# Side-chain replacements in a minibinder against the NrdR ATP-cone domain

The target was the ATP-cone domain of the transcriptional repressor NrdR from *Lactobacillus helveticus*.

Target sequence: LLVIKNDGTREPFNRKKILHGVMAAGQKRPISSDQFEQLVDHVENKVRKQGISEISSKKIGQYVMDELADLDDVAYIRFASIYREFKDMSS

Starting binder, 94 residues: SEALLRELAALIGERAGLEAQIDALFPIFQAHDGKLEEVYAKMDAGDDTDETKYQYRKYVKLAIGVLHQILALSNRQTVVSKKIKAVKAKLANQ

Computed backbone of the complex, before any changes:
Amino acid sequence: LLVIKNDGTREPFNRKKILHGVMAAGQKRPISSDQFEQLVDHVENKVRKQGISEISSKKIGQYVMDELADLDDVAYIRFASIYREFKDMSS
Amino acid sequence: SEALLRELAALIGERAGLEAQIDALFPIFQAHDGKLEEVYAKMDAGDDTDETKYQYRKYVKLAIGVLHQILALSNRQTVVSKKIKAVKAKLANQ
Repeated sequence: LLVIKNDGTREPFNRKKILHGVMAAGQKRPISSDQFEQLVDHVENKVRKQGISEISSKKIGQYVMDELADLDDVAYIRFASIYREFKDMSS
Repeated sequence: SEALLRELAALIGERAGLEAQIDALFPIFQAHDGKLEEVYAKMDAGDDTDETKYQYRKYVKLAIGVLHQILALSNRQTVVSKKIKAVKAKLANQ
């Protein structure tokens, strides 16, 4: 499974990068480590259930945003602000 | 064909227009997020009044509202990108 970044480059899917990103967005919020891990599990499952070999970082960001919207409004807003248009996860 | 080339140019223009709209909205979103951050810091420091609660709810709503506009434009941009790919494929097969 390859992730197509905004600049067109490709890299392997790395759940730890997603986890780092949501933890940064959720800093100082009442979100437990287990809640972050469950969020990333849900995103990874959605990505892998697509049955595709390549996915854009933008699409992954959309899945993360969907999960955060249900979890914490401030983390949701913060993630969107940090990862403009959800095109670039930290790599 | 000339028709496919004209379609491609129109789609590229539409995509660029959507990007410009997102670029115009993002600073507005960030301004609301910045105000929300200020209000949150006051509430966290113990300034938890009816006014700060109102400001908190206000800026959450404003930030999310603009964000949803950006997301709708971003989703449309994805659709346009798929159309561009399809037209490019048709041109390559001629």

The target site combined a helical surface, including Met65, Tyr76, Ile77 and Ala80, with a loop where Phe86 sat among charged residues. Two binder helices faced it. None of these binders was made or assayed; all structures and binding effects were predicted. Each mutant was compared with the reference, meaning the best design up to that point.

## 1. A63I

Binder Ala63, in helix 2, rested against target Ile77. By the model's reckoning, A63I was a weaker binder than the reference. No reliable pose emerged, perhaps because the branched side chain lacked room.

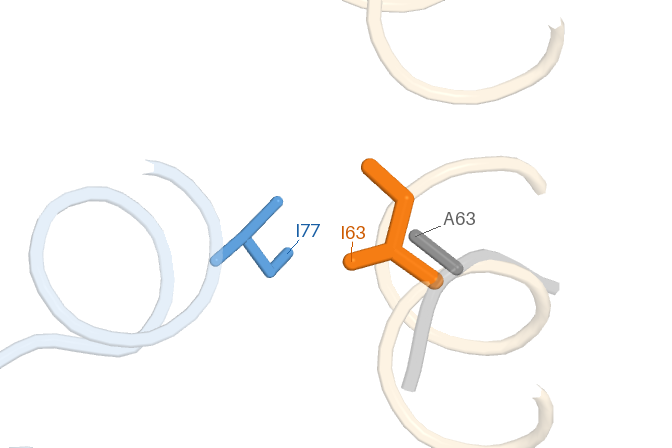
A63I overlaid on the reference pose near target Ile77, with the old side chain gray, the new one orange and target residues blue. The close-ups each come from a single predicted structure, whose polar contacts are dashed; a bond that most other predictions lack is treated as absent in the text.

## 2. A63W

Tryptophan took the same alanine's place opposite target Ile77. With A63W installed, the binder was expected to prove inferior. Its placement was uncertain, but two losses with larger residues suggested a tight space.

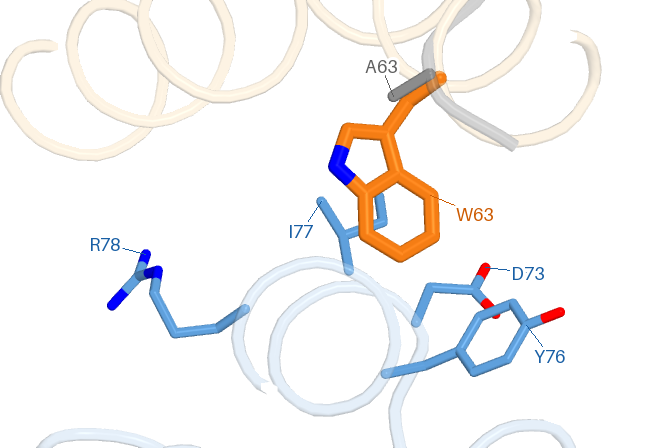
A63W overlaid on the reference pose, with target Asp73, Tyr76, Ile77 and Arg78.

## 3. L71Y

Binder Leu71, in helix 2, touched target Phe86. L71Y amounted to a predicted downgrade to binding. The model settled on no dependable arrangement; a rigid ring with a polar tip may have fitted poorly in this nonpolar contact.

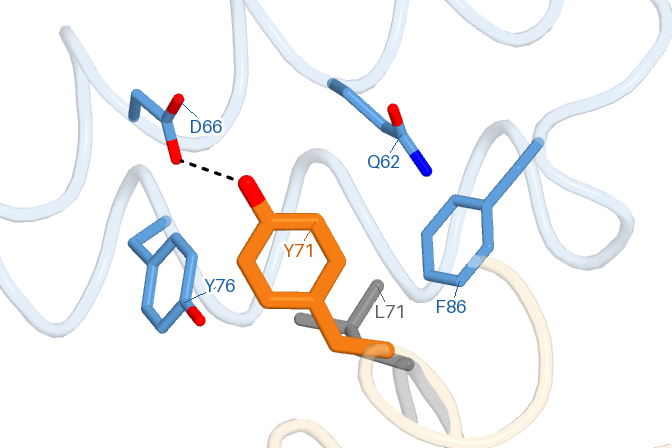
L71Y with target Gln62, Asp66, Tyr76 and Phe86.

## 4. I64V

Binder Ile64, in helix 2, lay against target Asp73, Tyr76 and Ile77. With I64V, the modelled association seemed to deteriorate. New contacts could not be assigned, but valine is one carbon smaller and plausibly left a gap.

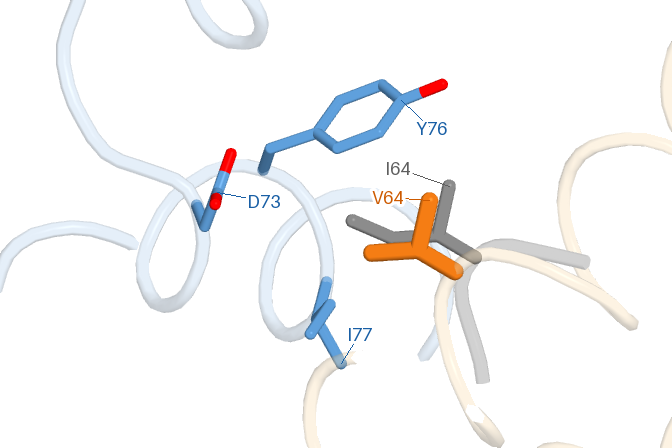
I64V with target Asp73, Tyr76 and Ile77.

## 5. E37Y/A63I

Binder Glu37, in helix 1, formed a salt bridge with target Arg78, while binder Ala63 met target Ile77. The E37Y/A63I mutant was predicted to lose affinity. It had no trustworthy pose. Tyrosine could not preserve the charge pair, but A63I had already fared worse alone, so the effect of E37Y remained unclear.

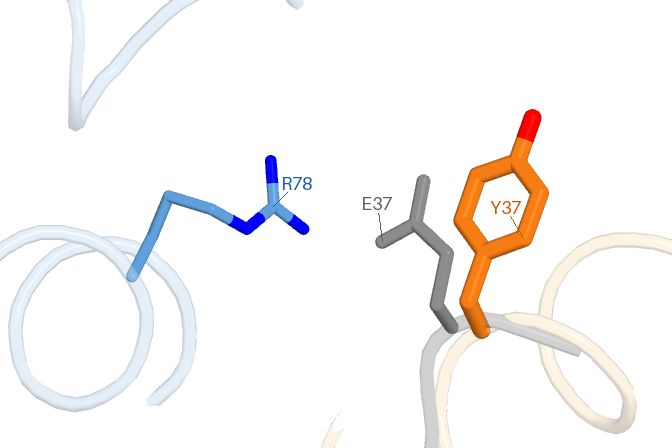
E37Y overlaid on the reference pose beside target Arg78.

## 6. S74P

Binder Ser74, in helix 2, hydrogen-bonded to target Lys58 through both backbone and side chain. The computed verdict on S74P was a setback. The bound geometry was unresolved. Proline lacks a hydroxyl and tends to disrupt helices, and either property could have mattered.

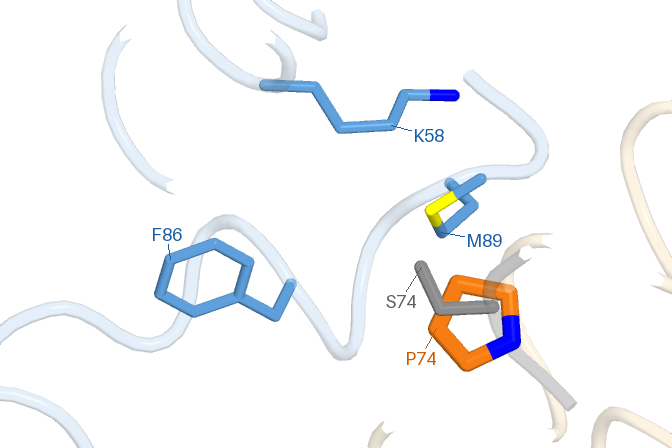
S74P with target Lys58, Phe86 and Met89.

## 7. E19N/F26L

In binder helix 1, Glu19 paired with target Lys87 but lay near the like charge of target Glu85, and Phe26 leaned on target Arg84. By the model's reckoning, E19N/F26L was a far stronger binder, and it became the reference.

The new Asn19 touched target Lys87, and Leu26 met target Phe86. Binder Asp23 switched its salt bridge from target Arg84 to Lys87 and no longer lay near Glu85. Less repulsion and better nonpolar packing may both have helped, but neither replacement was tried alone.

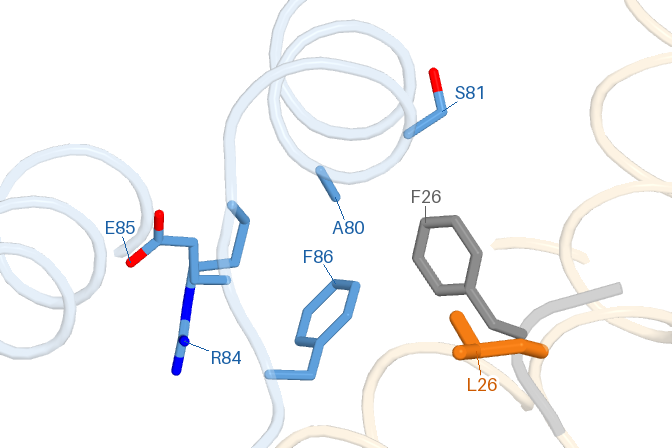
F26L with target Ala80, Ser81, Arg84, Glu85 and Phe86.

## 8. F29S

Binder Phe29, in helix 1, covered target Ile77, Ala80 and Ser81. With F29S installed, the binder was expected to prove far inferior. Serine hydrogen-bonded to target Arg84, and binder Leu26 left target Phe86. The polar contact apparently could not make up for the ring's broad hydrophobic surface.

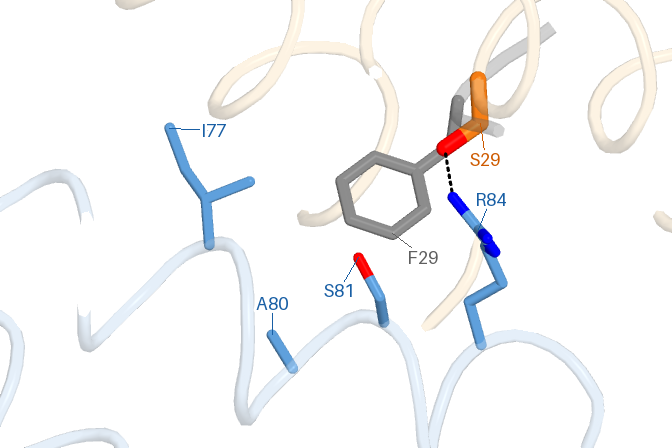
F29S with target Ile77, Ala80, Ser81 and Arg84.

## 9. L67F

Binder Leu67, in helix 2, nestled among target Met65, Tyr76, Ala80 and Phe86. L67F represented a large downgrade to predicted binding. No convincing pose was found, possibly because the ring was too bulky for this enclosed position.

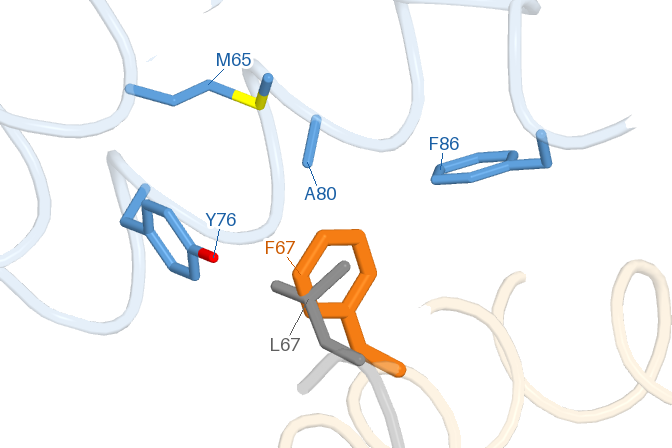
L67F with target Met65, Tyr76, Ala80 and Phe86.

## 10. L67F/S74D

This mutant repeated that leucine replacement and changed binder Ser74, which by then hydrogen-bonded to target Lys58 and the Phe86 backbone. With L67F/S74D, the computed association seemed to deteriorate sharply. Its contacts were uncertain. Aspartate might have attracted the lysine, but it did not rescue L67F, and its own effect was not isolated.

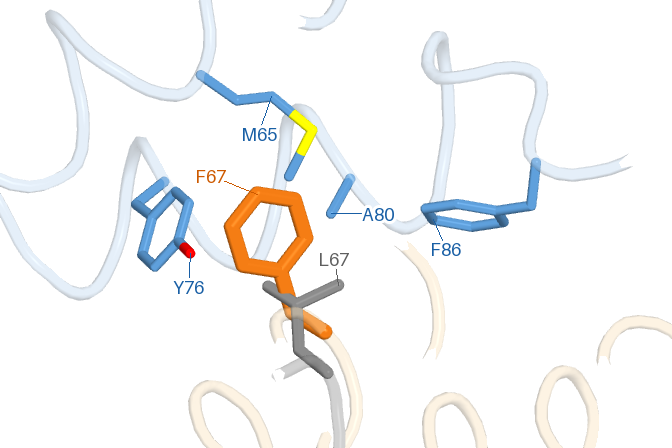
L67F from the double mutant, overlaid on the reference pose with target Met65, Tyr76, Ala80 and Phe86.

## 11. D33A

Binder Asp33, in helix 1, pressed against target Ile77 and no longer had its original hydrogen bond to target Ser81. The D33A mutant was predicted to gain a great deal of affinity and became the reference.

Alanine only grazed target Ile77, while binder Gln30 gained packing and a hydrogen bond to the backbone of target Ser81. Stripping water from a carboxylate is costly, so removing the charge beside a hydrophobic residue probably helped.

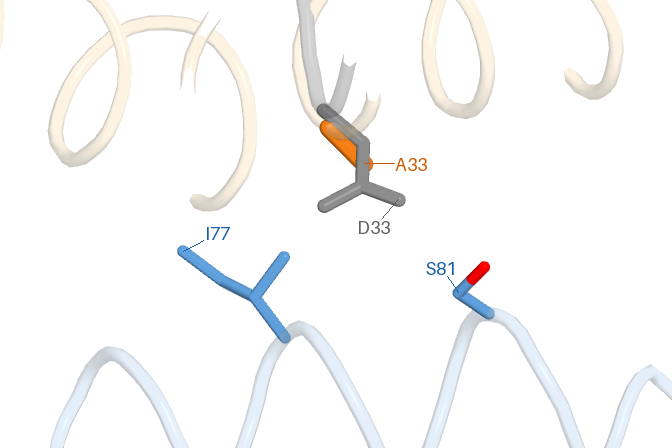
D33A with target Ile77 and Ser81.

## 12. L67Y

In this reference, binder Leu67 contacted target Tyr76, Ala80 and Phe86. In sum, L67Y was a major predicted setback. Tyrosine kept those partners and reached target Met65, but binder Leu71 lost both Met65 and Phe86. As with phenylalanine, the ring seemed too large, here displacing a neighbour's packing.

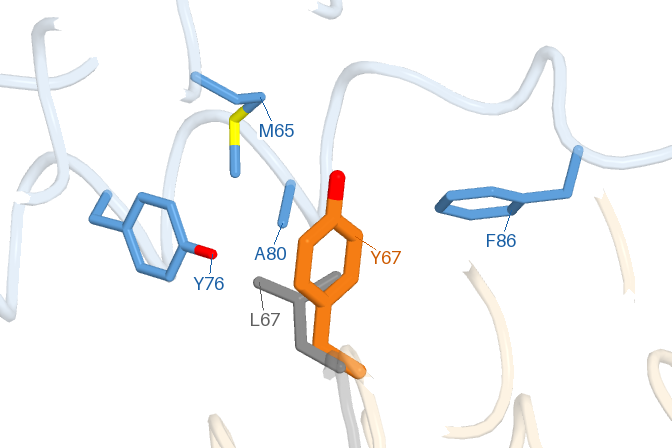
L67Y with target Met65, Tyr76, Ala80 and Phe86.

## 13. R15T/I70E

Binder Arg15, in helix 1, brushed target Ser90 and Ser91; binder Ile70, in helix 2, touched target Phe86. The model reckoned R15T/I70E a weaker binder than the reference.

The new Thr15 had no lasting partner, while Glu70 kept target Phe86 and formed a salt bridge with Arg84. The pose shifted, and binder Asn19, Ile22 and Asp23 lost their packing against target Lys87. That may have outweighed the bridge, though neither replacement could be singled out.

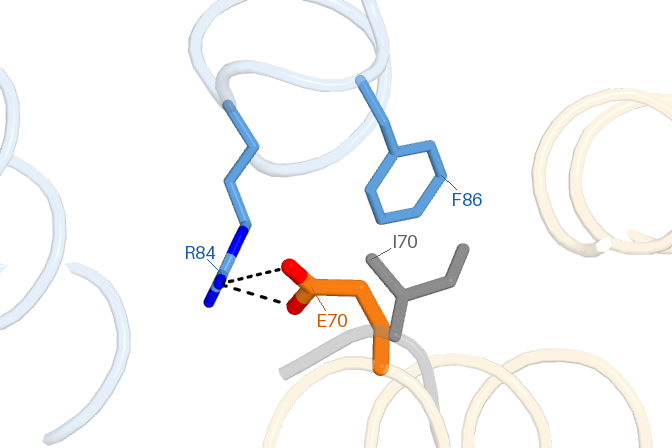
I70E with target Arg84 and Phe86.

## 14. I22E

Binder Ile22, in helix 1, sat against target Phe86 and Lys87. With I22E installed, binding was expected to be inferior. Glutamate paired with target Arg84, while binder Asn19 and Asp23 lost contact with target Lys87. Trading nonpolar packing and the existing salt bridge for this one appeared unfavorable.

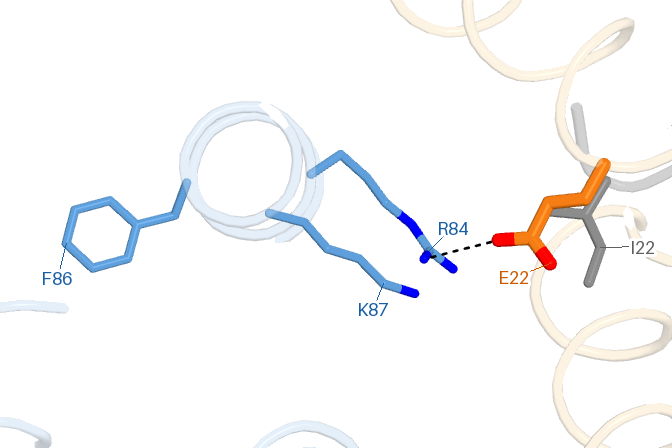
I22E with target Arg84, Phe86 and Lys87.

## 15. Q77M

Binder Gln77, in helix 2, lay along target Lys87 and Asp88, hydrogen-bonding to the latter's backbone. Q77M could be thought of as neutral for predicted binding, and the reference stayed. Methionine kept both neighbours without the hydrogen bond, suggesting that bond brought little net benefit.

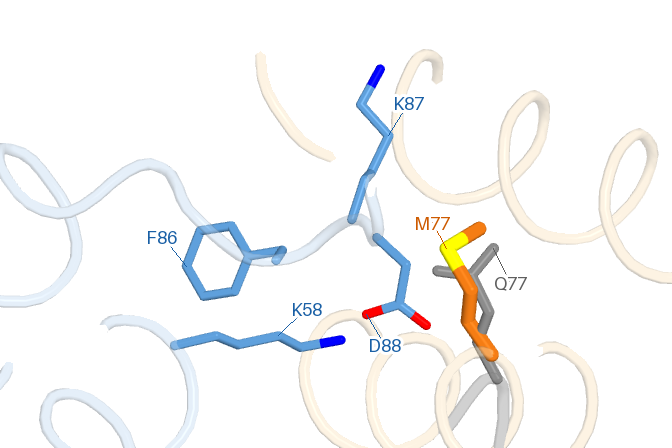
Q77M with target Lys58, Phe86, Lys87 and Asp88.

## 16. A33G

Binder Ala33 made only glancing contact with target Ile77. With A33G, the modelled association seemed to hold, and alanine was retained. Glycine's contact was similarly faint, supporting the idea that losing aspartate had mattered more than alanine's own packing.

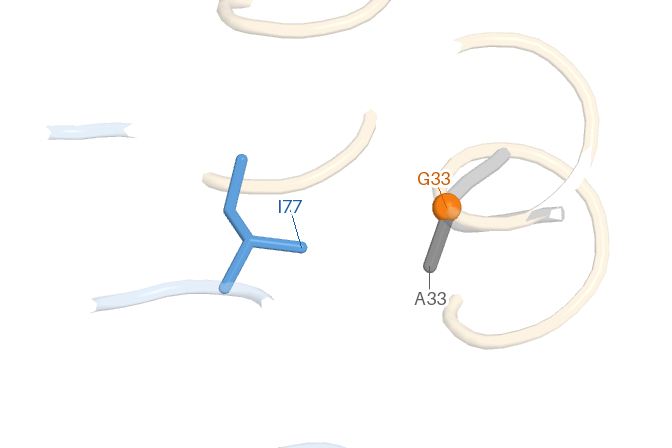
A33G beside target Ile77.

## 17. Q77A

Alanine replaced binder Gln77, the neighbour of target Lys87 and Asp88. The Q77A mutant was predicted to gain affinity and became the reference.

Alanine scarcely reached target Asp88, but binder Thr78 now hydrogen-bonded to it, and binder Arg15 and Ser81 bonded to target Ser90. Binder Asn75 lost its bond to target Gln62. A short side chain may have let the loop settle where glutamine and methionine did not.

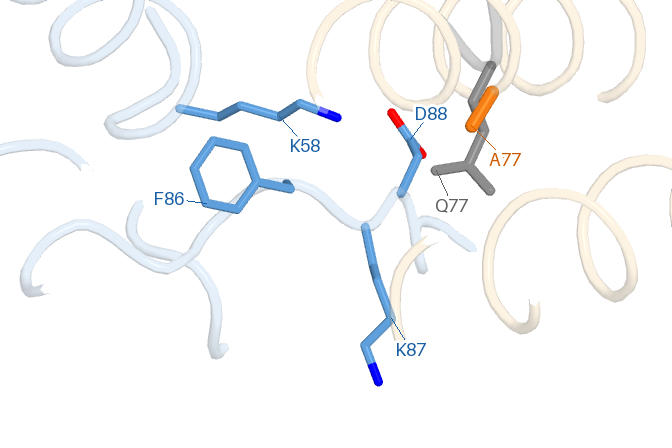
Q77A with target Lys58, Phe86, Lys87 and Asp88.

## 18. A77R

Binder Ala77, at the edge of target Asp88, became arginine. The prediction for A77R was a setback. Arginine touched target Asp88 and bonded to the Phe86 backbone, but approached the positive Lys58. Binder Arg15 and Asn19 also lost loop contacts. Repulsion and renewed bulk were plausible causes.

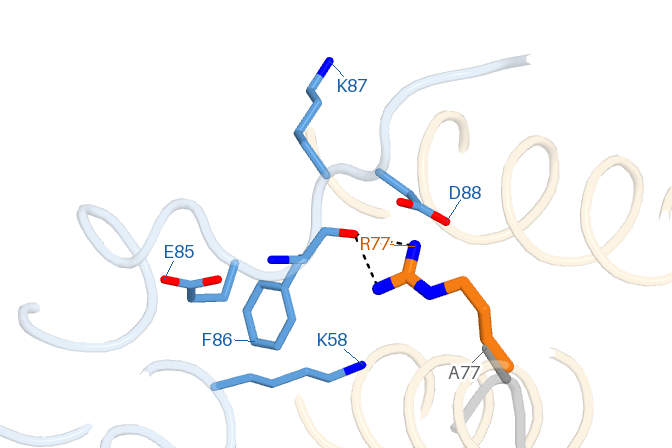
A77R with target Lys58, Glu85, Phe86, Lys87 and Asp88.

## 19. Q30D

Binder Gln30, in helix 1, touched target Ser81 and hydrogen-bonded to its backbone. By the model's reckoning, Q30D bound about as well as the reference, and it was not carried forward. Aspartate instead formed a salt bridge with target Arg84, apparently an even exchange.

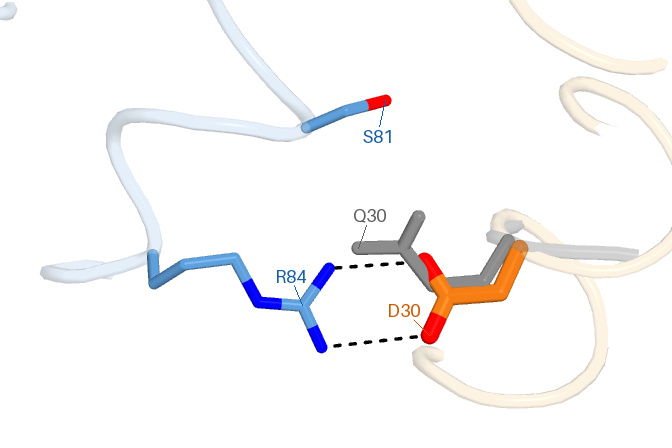
Q30D with target Ser81 and Arg84.

## What the target wanted from a binder

The best design overall was E19N/F26L/D33A/Q77A, predicted to bind far better than the start, with a confidently modelled interface.

Final sequence: SEALLRELAALIGERAGLNAQIDALLPIFQAHAGKLEEVYAKMDAGDDTDETKYQYRKYVKLAIGVLHQILALSNRATVVSKKIKAVKAKLANQ

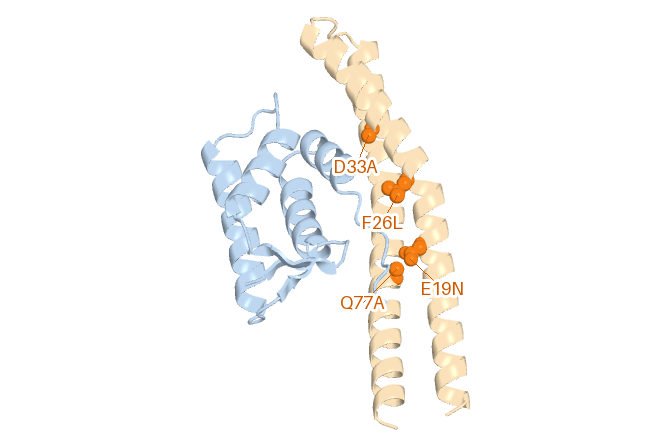
The final complex, with the target pale blue, the binder pale orange and side chains differing from the start as orange spheres.

The predictions favored a closely fitted hydrophobic core. Binder Phe29, Ala63, Ile64 and Leu67 covered the target patch around Tyr76, Ile77 and Ala80, while binder Ile22, Leu26, Leu67, Ile70 and Leu71 surrounded target Phe86. The preferred binder was small at 63, kept its bulk at 29 and 64, and had leucine rather than an aromatic ring at 67 and 71.

Around that core, the favored design had neutral asparagine at binder position 19 and small, uncharged residues at 33 and 77. It kept salt bridges from binder Asp23 and Glu37 to target Lys87 and Arg78, respectively, and hydrogen bonds from binder Ser74 and Thr78 to target Lys58.

The predictions argued against giving the binder aspartate at 33, proline at 74 or arginine at 77. New salt bridges to target Arg84 brought no computed gain, and mutants that formed them while losing contact with target Lys87 fared worse.